The target is the flagellar assembly factor FliW from Bacillaceae: MIIHTKFEETIEVDEKDIIHFEQGLPGFEDEKNFVLIPMEGTPFSTLQSVSTRELAFFTTNPFLFFKEYDFEIIKSVQEYLRIKDVSDVMIQVILTIHEPLEKSTANLQAPLVINYKENLAKQVVLLDTTYGTRHELNESNLMGQEG

The starting antibody Fv (each chain numbered sequentially, with H: and L: marking its heavy and light residues and target residues left unprefixed): VH: EVQLVESGGGLVQPGGSLRLSCAASGFTFSSYAMNWVRQAPGKGLEWVGEIRVEFLSYTTHYAESVKGRFTISRDDSKNSLYLQMNSLKTEDTAVYYCAREKYSFFDANTPSQRENPWGQGTTVTVSS VL: DIVMTQTPLSLSVTPGQPASISCKSSQSFAFRISSMFINWVLQKPGQSPQRLIYELSKRDSGVPDRFSGSGSGTDFTLKISRVEAEDVGVYYCMQLWKGWTFGQGTKLEIK

A model of the two together, with the target as the first chain:
């Protein structure tokens, strides 16, 4: 199928690659279908709404930047996303892009948990965590525990 | 084909120094964090440390047993990883392996699916 | 540091019979994303280590389907449904989330 994107005119995607956010995203609860589009030559992707051209988020794999990043996938999320094994899971985090790119920030408090085999996803807001919403990508002063 | 080839091992006295090299081929070396792992004779595997990519300022992390004595560096233009070992002790006697990290920095949504992330090893013997 | 503890340390198996290796971690990985960083490595006699299982349960390229990894919490298991002569070597569990740490190894031999 063909979809209109925020940063390009159109792309062709297989329907099997559409990621379903049954509850949408916080603040965008009516947006339920997205595609994850790699930005070639960068560690980043865009999460593009299938239905709304202007709605896209910059994302990354947080383990590239925050090696000790971790959280519990609580039982209700496991069941909701039909997770049978942790190997079914892909993690993305939403970025706020700044200049220079190393000053960009990641929302580690609210990861996107994606079952890539079922193409089901949820933005999970972590409770009782020290992770914040604005961790700099060059927070290379170790650990990555701090938010 | 991914290949990692260690070199620079040898016999050295306690207190001495030695520099190991790891030559990489078959993948984009600059896109991966790299690790050193060692295996003492008749013993299991022990992680030595890691070095991250240029985007992360080549930051390094070390096991407590080698902190302050060993330094990991890399030269992306030569596809080479290095381990500088100073103040060597008899307990540093081991086969030293280089190993590639799980994720490519620039294609990071899935782990690399290549066959073997480990080199062939180079032997360091620290003895009087 | 996360300690990985393997049992047994040695296994002697008749060809065609199953084998099971247990690994316990000093910190819980139960239902945590960090369990994606549990691997199993095989070192055959005279060879360098090679990855066998990654992300807890995924077989690496070329690994026969008789190998399976599983587990949660502190308890992880590698199973071989039918041991073959080529399976001899030392099996290590490892975590690569907080630095790399390895179990002590389990030496598998053929009877």
């Amino acid at each position: 199928m063909i979809i209109h994107t925020k940063f390009e005119e159109t792309i062709e995607v297989d329907e099997k690659d559409i990621i379903h956010f049954e509850q949408g995203l916080p603040g965008f609860e009516d947006e339920k279908n997205f595609v994850l589009i790699p930005m070639e030559g960068t560690p980043f992707s865009t999460l593009q709404s299938v239905s709304t051209r202007e709605l896209a988020f910059f994302t990354t794999n947080p383990f590239l930047f925050f090696k000790e990043y971790d959280f519990e996938i609580i039982k209700s999320v496991q069941e909701y996303l039909r997770i049978k094994d942790v190997s079914d899971v892909m993690i993305q985090v939403i970025l706020t892009i700044h200049e220079p790119l190393e000053k960009s920030t990641a929302n580690l408090q609210a990861p996107l948990v994606i079952n890539y085999k079922e193409n089901l996803a949820k933005q999970v807001v972590l409770l009782d965590t020290t992770y914040g919403t604005r961790h700099e990508l060059n927070e290379s002063n170790l650990m990555g525990q701090e938010g | 084909e991914v290949q990692l080839v260690e070199s620079g091992g040898g016999l050295v006295q306690p207190g001495g120094s030695l520099r190991l090299s790891c030559a990489a081929s078959g993948f984009t070396f600059s896109s991966y964090a790299m690790n050193w792992v060692r295996q003492a004779p008749g013993k299991g595997l022990e992680w030595v440390g890691e070095i991250r990519v240029e985007f992360l300022s080549y930051t390094t992390h070390y096991a407590e047993s080698v902190k302050g004595r060993f330094t990991i560096s890399r030269d992306d233009s030569k596809n080479s990883l290095y381990l500088q070992m100073n103040s060597l002790k008899t307990e540093d006697t081991a086969v030293y392996y280089c190993a590639r990290e799980k994720y490519s920095f620039f294609d990071a949504n899935t782990p690399s699916q290549r066959e073997n992330p480990w080199g062939q090893g180079t032997t360091v013997t620290v003895s009087s | 540091d996360i300690v990985m503890t393997q049992t047994p340390l040695s296994l002697s198996v008749t060809p065609g019979q199953p084998a099971s290796i247990s690994c316990k971690s000093s910190q819980s990985f139960a239902f945590r994303i960090s369990s994606m960083f549990i691997n199993w490595v095989l070192q055959k006699p005279g060879q360098s280590p090679q990855r066998l299982i990654y992300e807890l349960s995924k077989r690496d390229s070329g690994v026969p389907d008789r190998f399976s990894g599983s587990g949660s919490g502190t308890d992880f298991t590698l199973k071989i449904s039918r041991v073959e002569a080529e399976d001899v070597g030392v099996y290590y569990c490892m975590q690569l989330w907080k630095g790399w740490t390895f179990g002590q190894g389990t030496k598998l031999e053929i009877k």

Every structure and outcome here comes from prediction, and nothing was measured.

The first mutant, H:F105I + L:I33W, ranked far lower than the start. H:Phe105 had rested on Pro43, Leu64 and Phe65, while L:Ile33 had sat among Phe63, Phe71, Val89 and Ile91. The mutant could not be placed reliably on FliW. Tryptophan may have been too large for that hydrophobic pocket, though either substitution could have contributed.

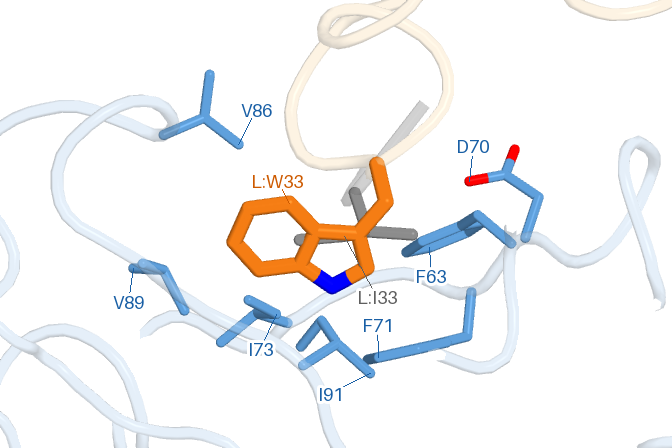
L:I33W, with the old side chain in gray, the new one in orange, and target residues including Phe63, Phe71 and Ile91 in blue. In every panel, a dashed line is a polar contact in that particular model; the description keeps to bonds found in a majority of the models.

With H:S104T + L:I33V, predicted affinity was essentially unchanged. L:Val33 kept the backbone hydrogen bonds to Asp70 and Phe71 and traded contact with Val89 for Ile73, so the pocket seemed to accept a smaller branched residue. Serine and threonine at H:104 both just grazed Leu64. The start remained the running best.

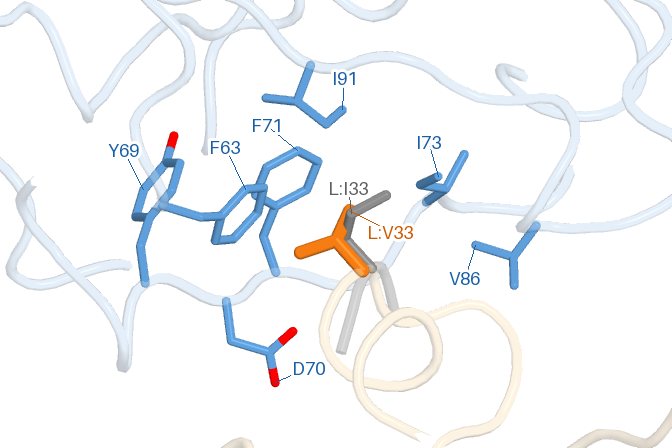
L:I33V among Phe63, Phe71, Ile73 and Ile91.

H:F105I alone ranked worse. In CDR-H3, isoleucine reached only Pro43, giving up Leu64 and Phe65, and H:Arg52 lost its hydrogen bond to the Phe65 backbone. The flat phenyl ring probably spanned this hydrophobic patch in a way the shorter side chain could not.

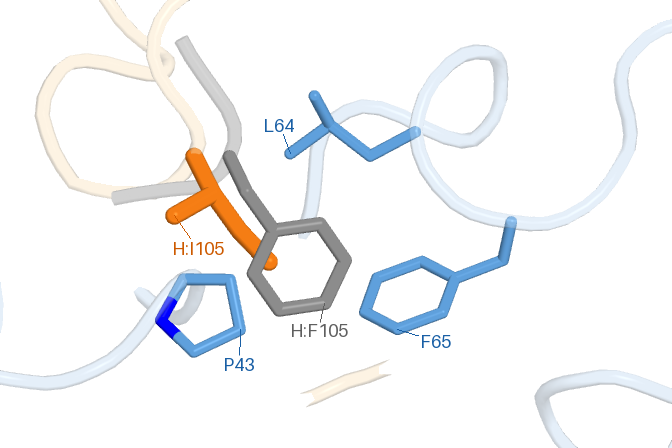
H:F105I beside Pro43, Leu64 and Phe65.

Predicted affinity fell sharply for H:F55V + H:Y103R, and no dependable binding mode emerged. H:Phe55 in CDR-H2 had covered Phe65, Leu101 and Glu102, whereas H:Tyr103 had no consistent target contact. Lost aromatic packing is a plausible cause, but the arginine might also have disturbed CDR-H3.

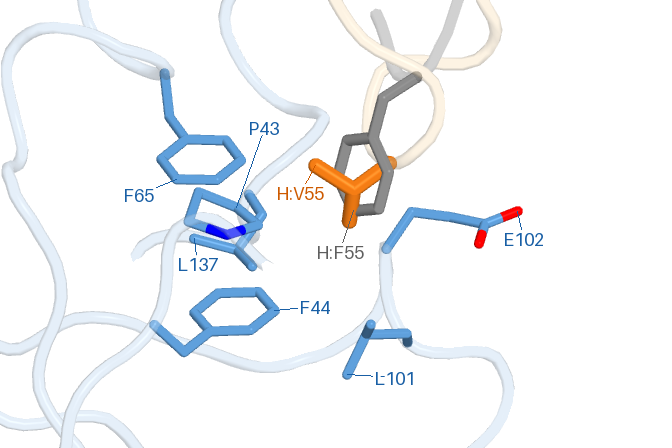
H:F55V near Phe44, Phe65, Leu101 and Glu102.

L:K58Y + L:W100Y was predicted to bind more weakly. L:Lys58 in CDR-L2 had hydrogen-bonded to Tyr116; its replacement lay against Ser87 and bonded to Lys117 instead. L:Tyr100 lost the tryptophan's faint contact with Lys67. The new interactions apparently did not make up for what the pair removed.

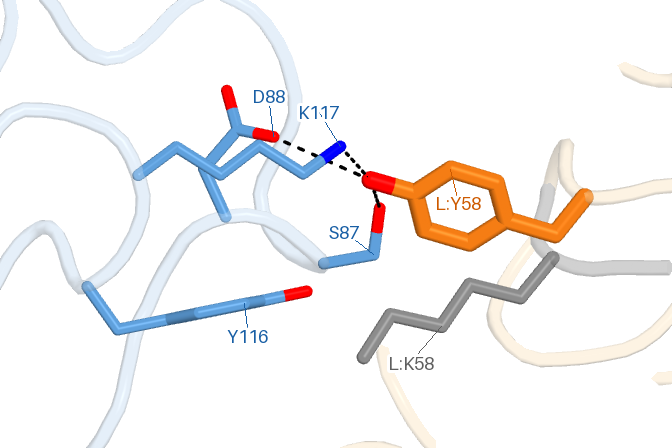
L:K58Y with Ser87, Tyr116 and Lys117.

L:S57H + L:L96Y ranked about level with the running best and was not kept. Histidine preserved the serine's hydrogen bonds to Asp85 and Ser87 and added packing against Asp85, suggesting room for a larger polar residue. L:Leu96 had only skimmed Lys67, and the tyrosine made no lasting contact.

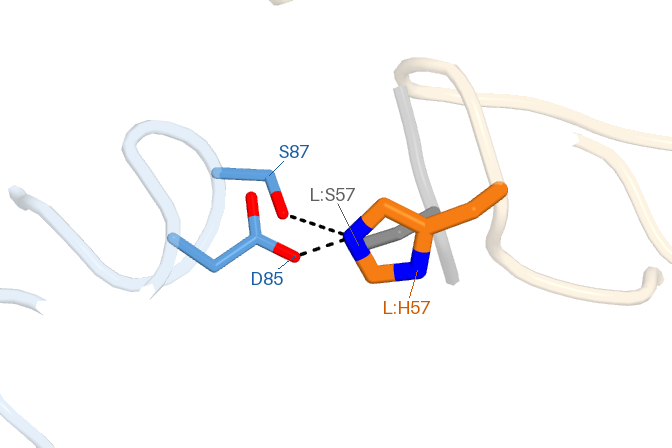
L:S57H next to Asp85 and Ser87.

For L:R32F, predicted affinity was lower. This CDR-L1 arginine had lain along Asp70, Phe71 and Glu72, forming a salt bridge with Asp70. Phenylalanine met Gln78 and Val86 instead, and neighboring L:Ile33 lost packing against Asp70 and Val89 while gaining Ile73. The acidic stretch likely favored a positive partner.

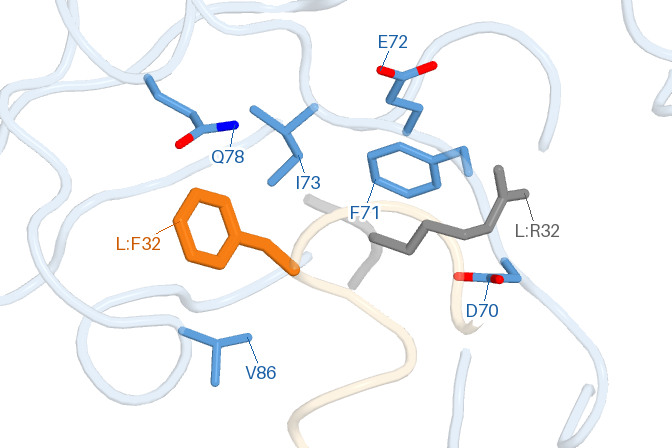
L:R32F with Asp70, Glu72, Gln78 and Val86.

H:R52N + L:F37M left the ranking about where it was and was not carried forward. H:Asn52 gave up the arginine's hydrogen bonds to the Leu64 and Phe65 backbone, while methionine took over the phenylalanine's contact with Phe63. New contacts from H:Thr59 to Asn141 and Gln145 may have offset the loss, or those bonds may have mattered little.

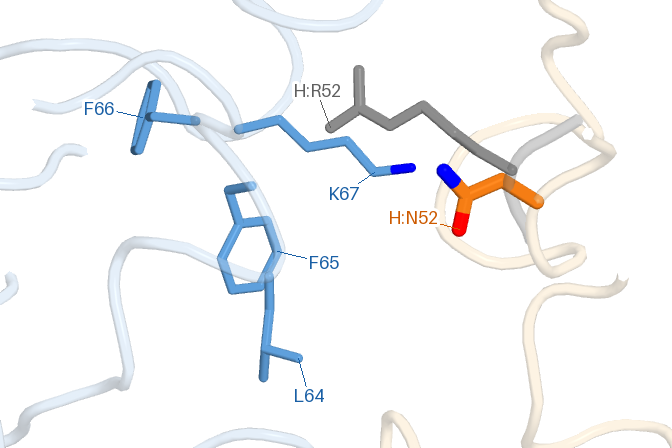
H:R52N near Leu64, Phe65 and Lys67.

The mutant L:R32Y + L:M36I ranked lower. Like phenylalanine before it, L:Tyr32 left the Asp70 salt bridge behind and met Gln78 and Val86, and here L:Phe31 also lost Gln78. L:Ile36 kept Val86 and added Phe63. The parallel with L:R32F points to the missing arginine, although the isoleucine's effect was not separated.

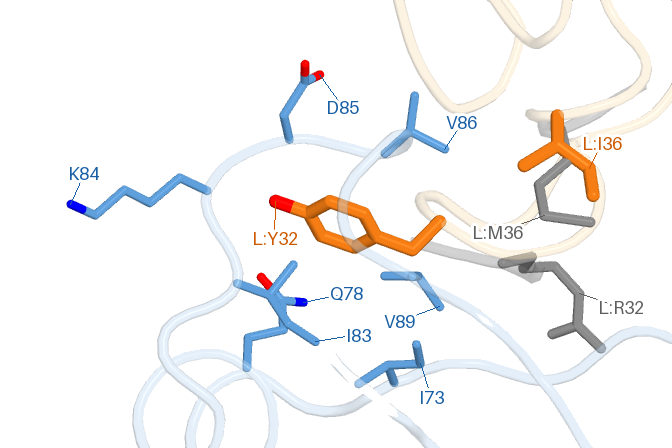
L:R32Y + L:M36I near Gln78, Val86 and Val89, with the old binder laid onto the new pose.

Predicted affinity rose with L:I33V + L:L96T, which became the running best. Valine again exchanged Val89 for Ile73 with its backbone bonds intact, and L:Thr96, like the leucine, hardly reached Lys67. Elsewhere, L:Phe31 gained Val86 and L:Trp97 hydrogen-bonded to the Lys67 backbone, while H:Glu50 lost packing against Lys67. Since the earlier valine pair was neutral, threonine may have helped CDR-L3 settle, but neither substitution was tested alone.

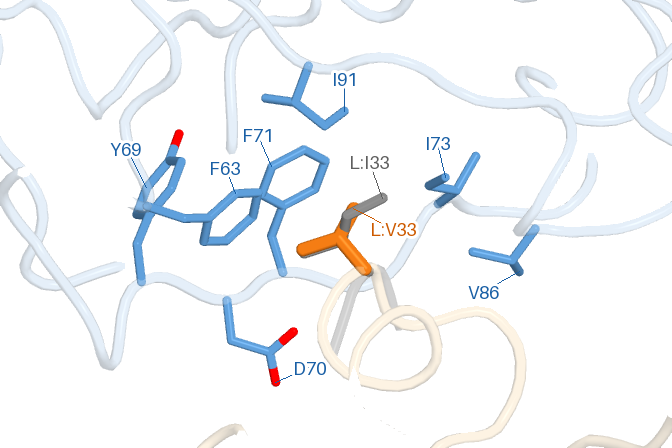
L:I33V with Phe63, Asp70, Phe71, Ile73 and Ile91.

Against this new running best, H:L56Y + L:A30L ranked far worse. H:Tyr56 kept the leucine's contact with Phe65, reached Asn141 and hydrogen-bonded to the Leu64 and Phe65 backbone. However, H:Phe105 lost Leu64 and H:Phe106 lost Pro43, so the bulky ring may have displaced CDR-H3. L:Leu30 lost only a marginal contact with Glu72. The contacts do not fully explain so large a drop.

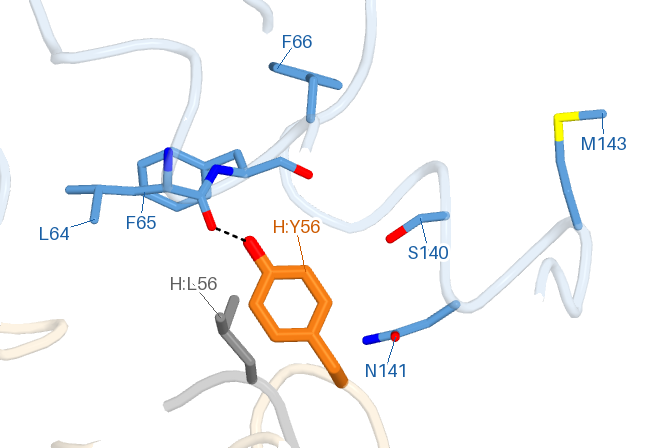
H:L56Y beside Leu64, Phe65 and Asn141.

The single substitution H:L56S lowered predicted affinity. Serine lost the packing against Phe65 and merely brushed Leu64 and Asn141, and H:Arg52 lost its bond to the Leu64 backbone. It was probably too short to engage this surface.

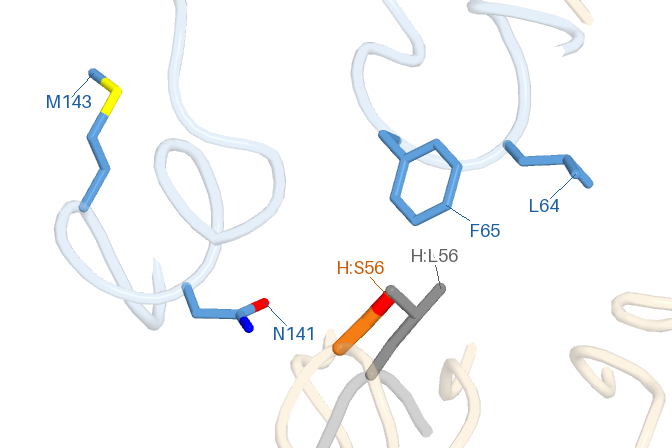
H:L56S with Leu64, Phe65 and Asn141.

L:M36L ranked higher and was added to the running best. Leucine sat against Val86 just as methionine had, and adjacent L:Ser35 now touched Val86 too. The less flexible, branched side chain may have seated this part of CDR-L1 more snugly.

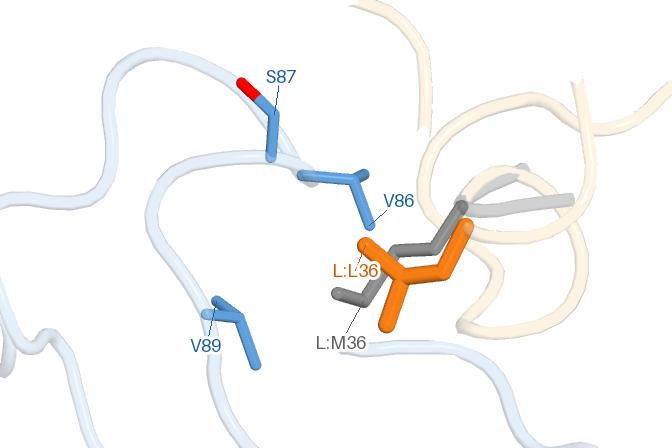
L:M36L near Val86, Ser87 and Val89.

Predicted affinity was far lower for L:F31Q + L:V33L, whose placement on the target was uncertain. L:Phe31 had contacted Gln78, Ile83 and Val86, and L:Val33 had occupied the pocket by Phe63 and Phe71. Polar glutamine may have suited the first site poorly, or leucine's different branching the second. Either could have unsettled the backbone pairing with Phe71 and Ile73.

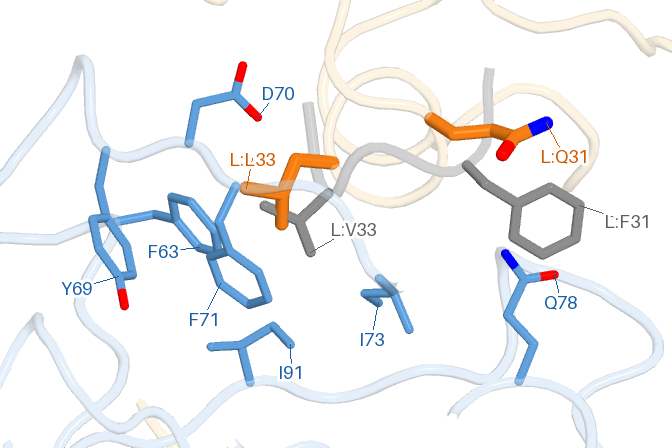
L:F31Q + L:V33L among Phe63, Phe71, Ile73 and Gln78.

H:F105W + L:F31L ranked worse. Tryptophan held Pro43 and Phe65 but lost Leu64, and H:Phe106 came off Pro43. L:Leu31 retained Gln78 and the backbone bond to Ile73 but no longer reached Ile83 or Val86. Both sites shed hydrophobic contact, so the cost cannot be assigned to one.

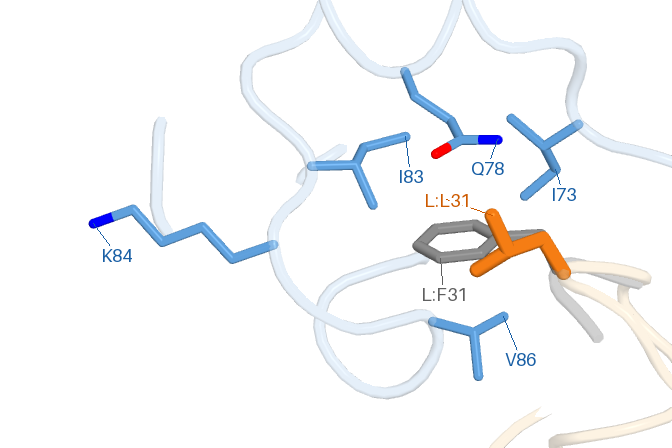
L:F31L beside Ile73, Gln78, Ile83 and Val86.

L:F31L + L:L36V was also predicted to bind more weakly. L:Leu31 again missed Ile83 and Val86, whereas L:Val36 stayed against Val86. The recurring loss suggests that the ring's reach at L:31 mattered, though the smaller valine may have contributed.

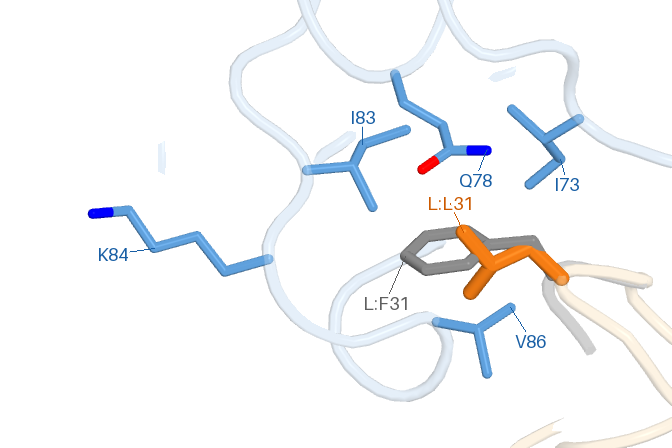
L:F31L with Gln78, Ile83, Lys84 and Val86.

H:L56N + L:S35A was predicted to bind more tightly and became the running best. H:Asn56 exchanged packing against Phe65 for a hydrogen bond to the Leu64 backbone, and L:Ala35 kept the Val86 contact with a nonpolar side chain. H:Tyr103 gained Phe63 and L:Lys58 bonded to the Ser87 backbone, while H:Phe106 lost Thr42 and Pro43. Asparagine is close to leucine in size, so it may have fitted where serine fell short and tyrosine crowded, but the gain belongs to the pair.

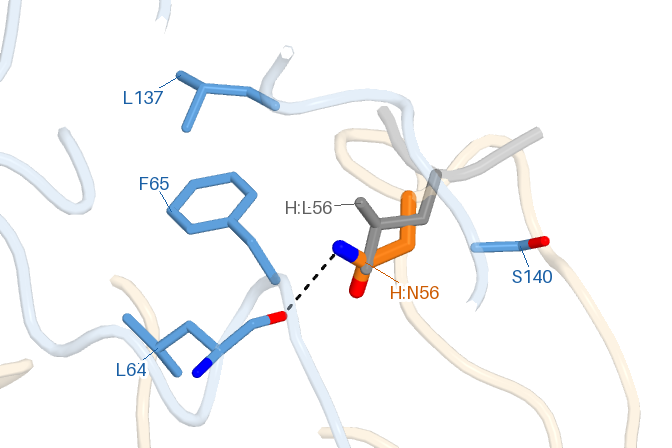
H:L56N near Leu64, Phe65, Leu137 and Ser140.

The best design overall carried H:L56N + L:I33V + L:S35A + L:M36L + L:L96T and ranked far higher than the start: VH: EVQLVESGGGLVQPGGSLRLSCAASGFTFSSYAMNWVRQAPGKGLEWVGEIRVEFNSYTTHYAESVKGRFTISRDDSKNSLYLQMNSLKTEDTAVYYCAREKYSFFDANTPSQRENPWGQGTTVTVSS VL: DIVMTQTPLSLSVTPGQPASISCKSSQSFAFRVSALFINWVLQKPGQSPQRLIYELSKRDSGVPDRFSGSGSGTDFTLKISRVEAEDVGVYYCMQTWKGWTFGQGTKLEIK

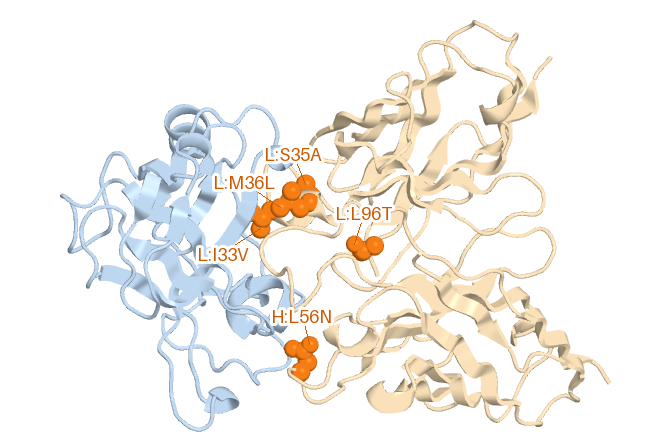
The whole final complex, with FliW in pale blue, the Fv in pale orange and side chains that differ from the start as orange spheres.

Taken together, the predictions favored a binder that paired its CDR-L1 backbone with Phe71 and Ile73 and matched the surface on either side. That meant phenylalanine at L:31 to reach Ile83 and Val86, arginine at L:32 for Asp70, and a compact beta-branched valine or isoleucine at L:33 for the pocket lined by Phe63, Phe71 and Ile91. Around Val86, the best-ranked arrangement was a small residue at L:35 and leucine at L:36. Nearby, L:57 accepted serine or histidine as a partner for Asp85 and Ser87, and lysine at L:58 reached Tyr116.

On the heavy chain, the predictions favored phenylalanine at H:105 across Pro43, Leu64 and Phe65, probably phenylalanine at H:55, and a medium-sized residue at H:56. They argued against aromatics at L:32, isoleucine at H:105 and serine at H:56. On the less certain evidence of paired substitutions, they also disfavored tryptophan or leucine at L:33, removing the ring at L:31 or H:55, and adding bulk at H:56 or H:105.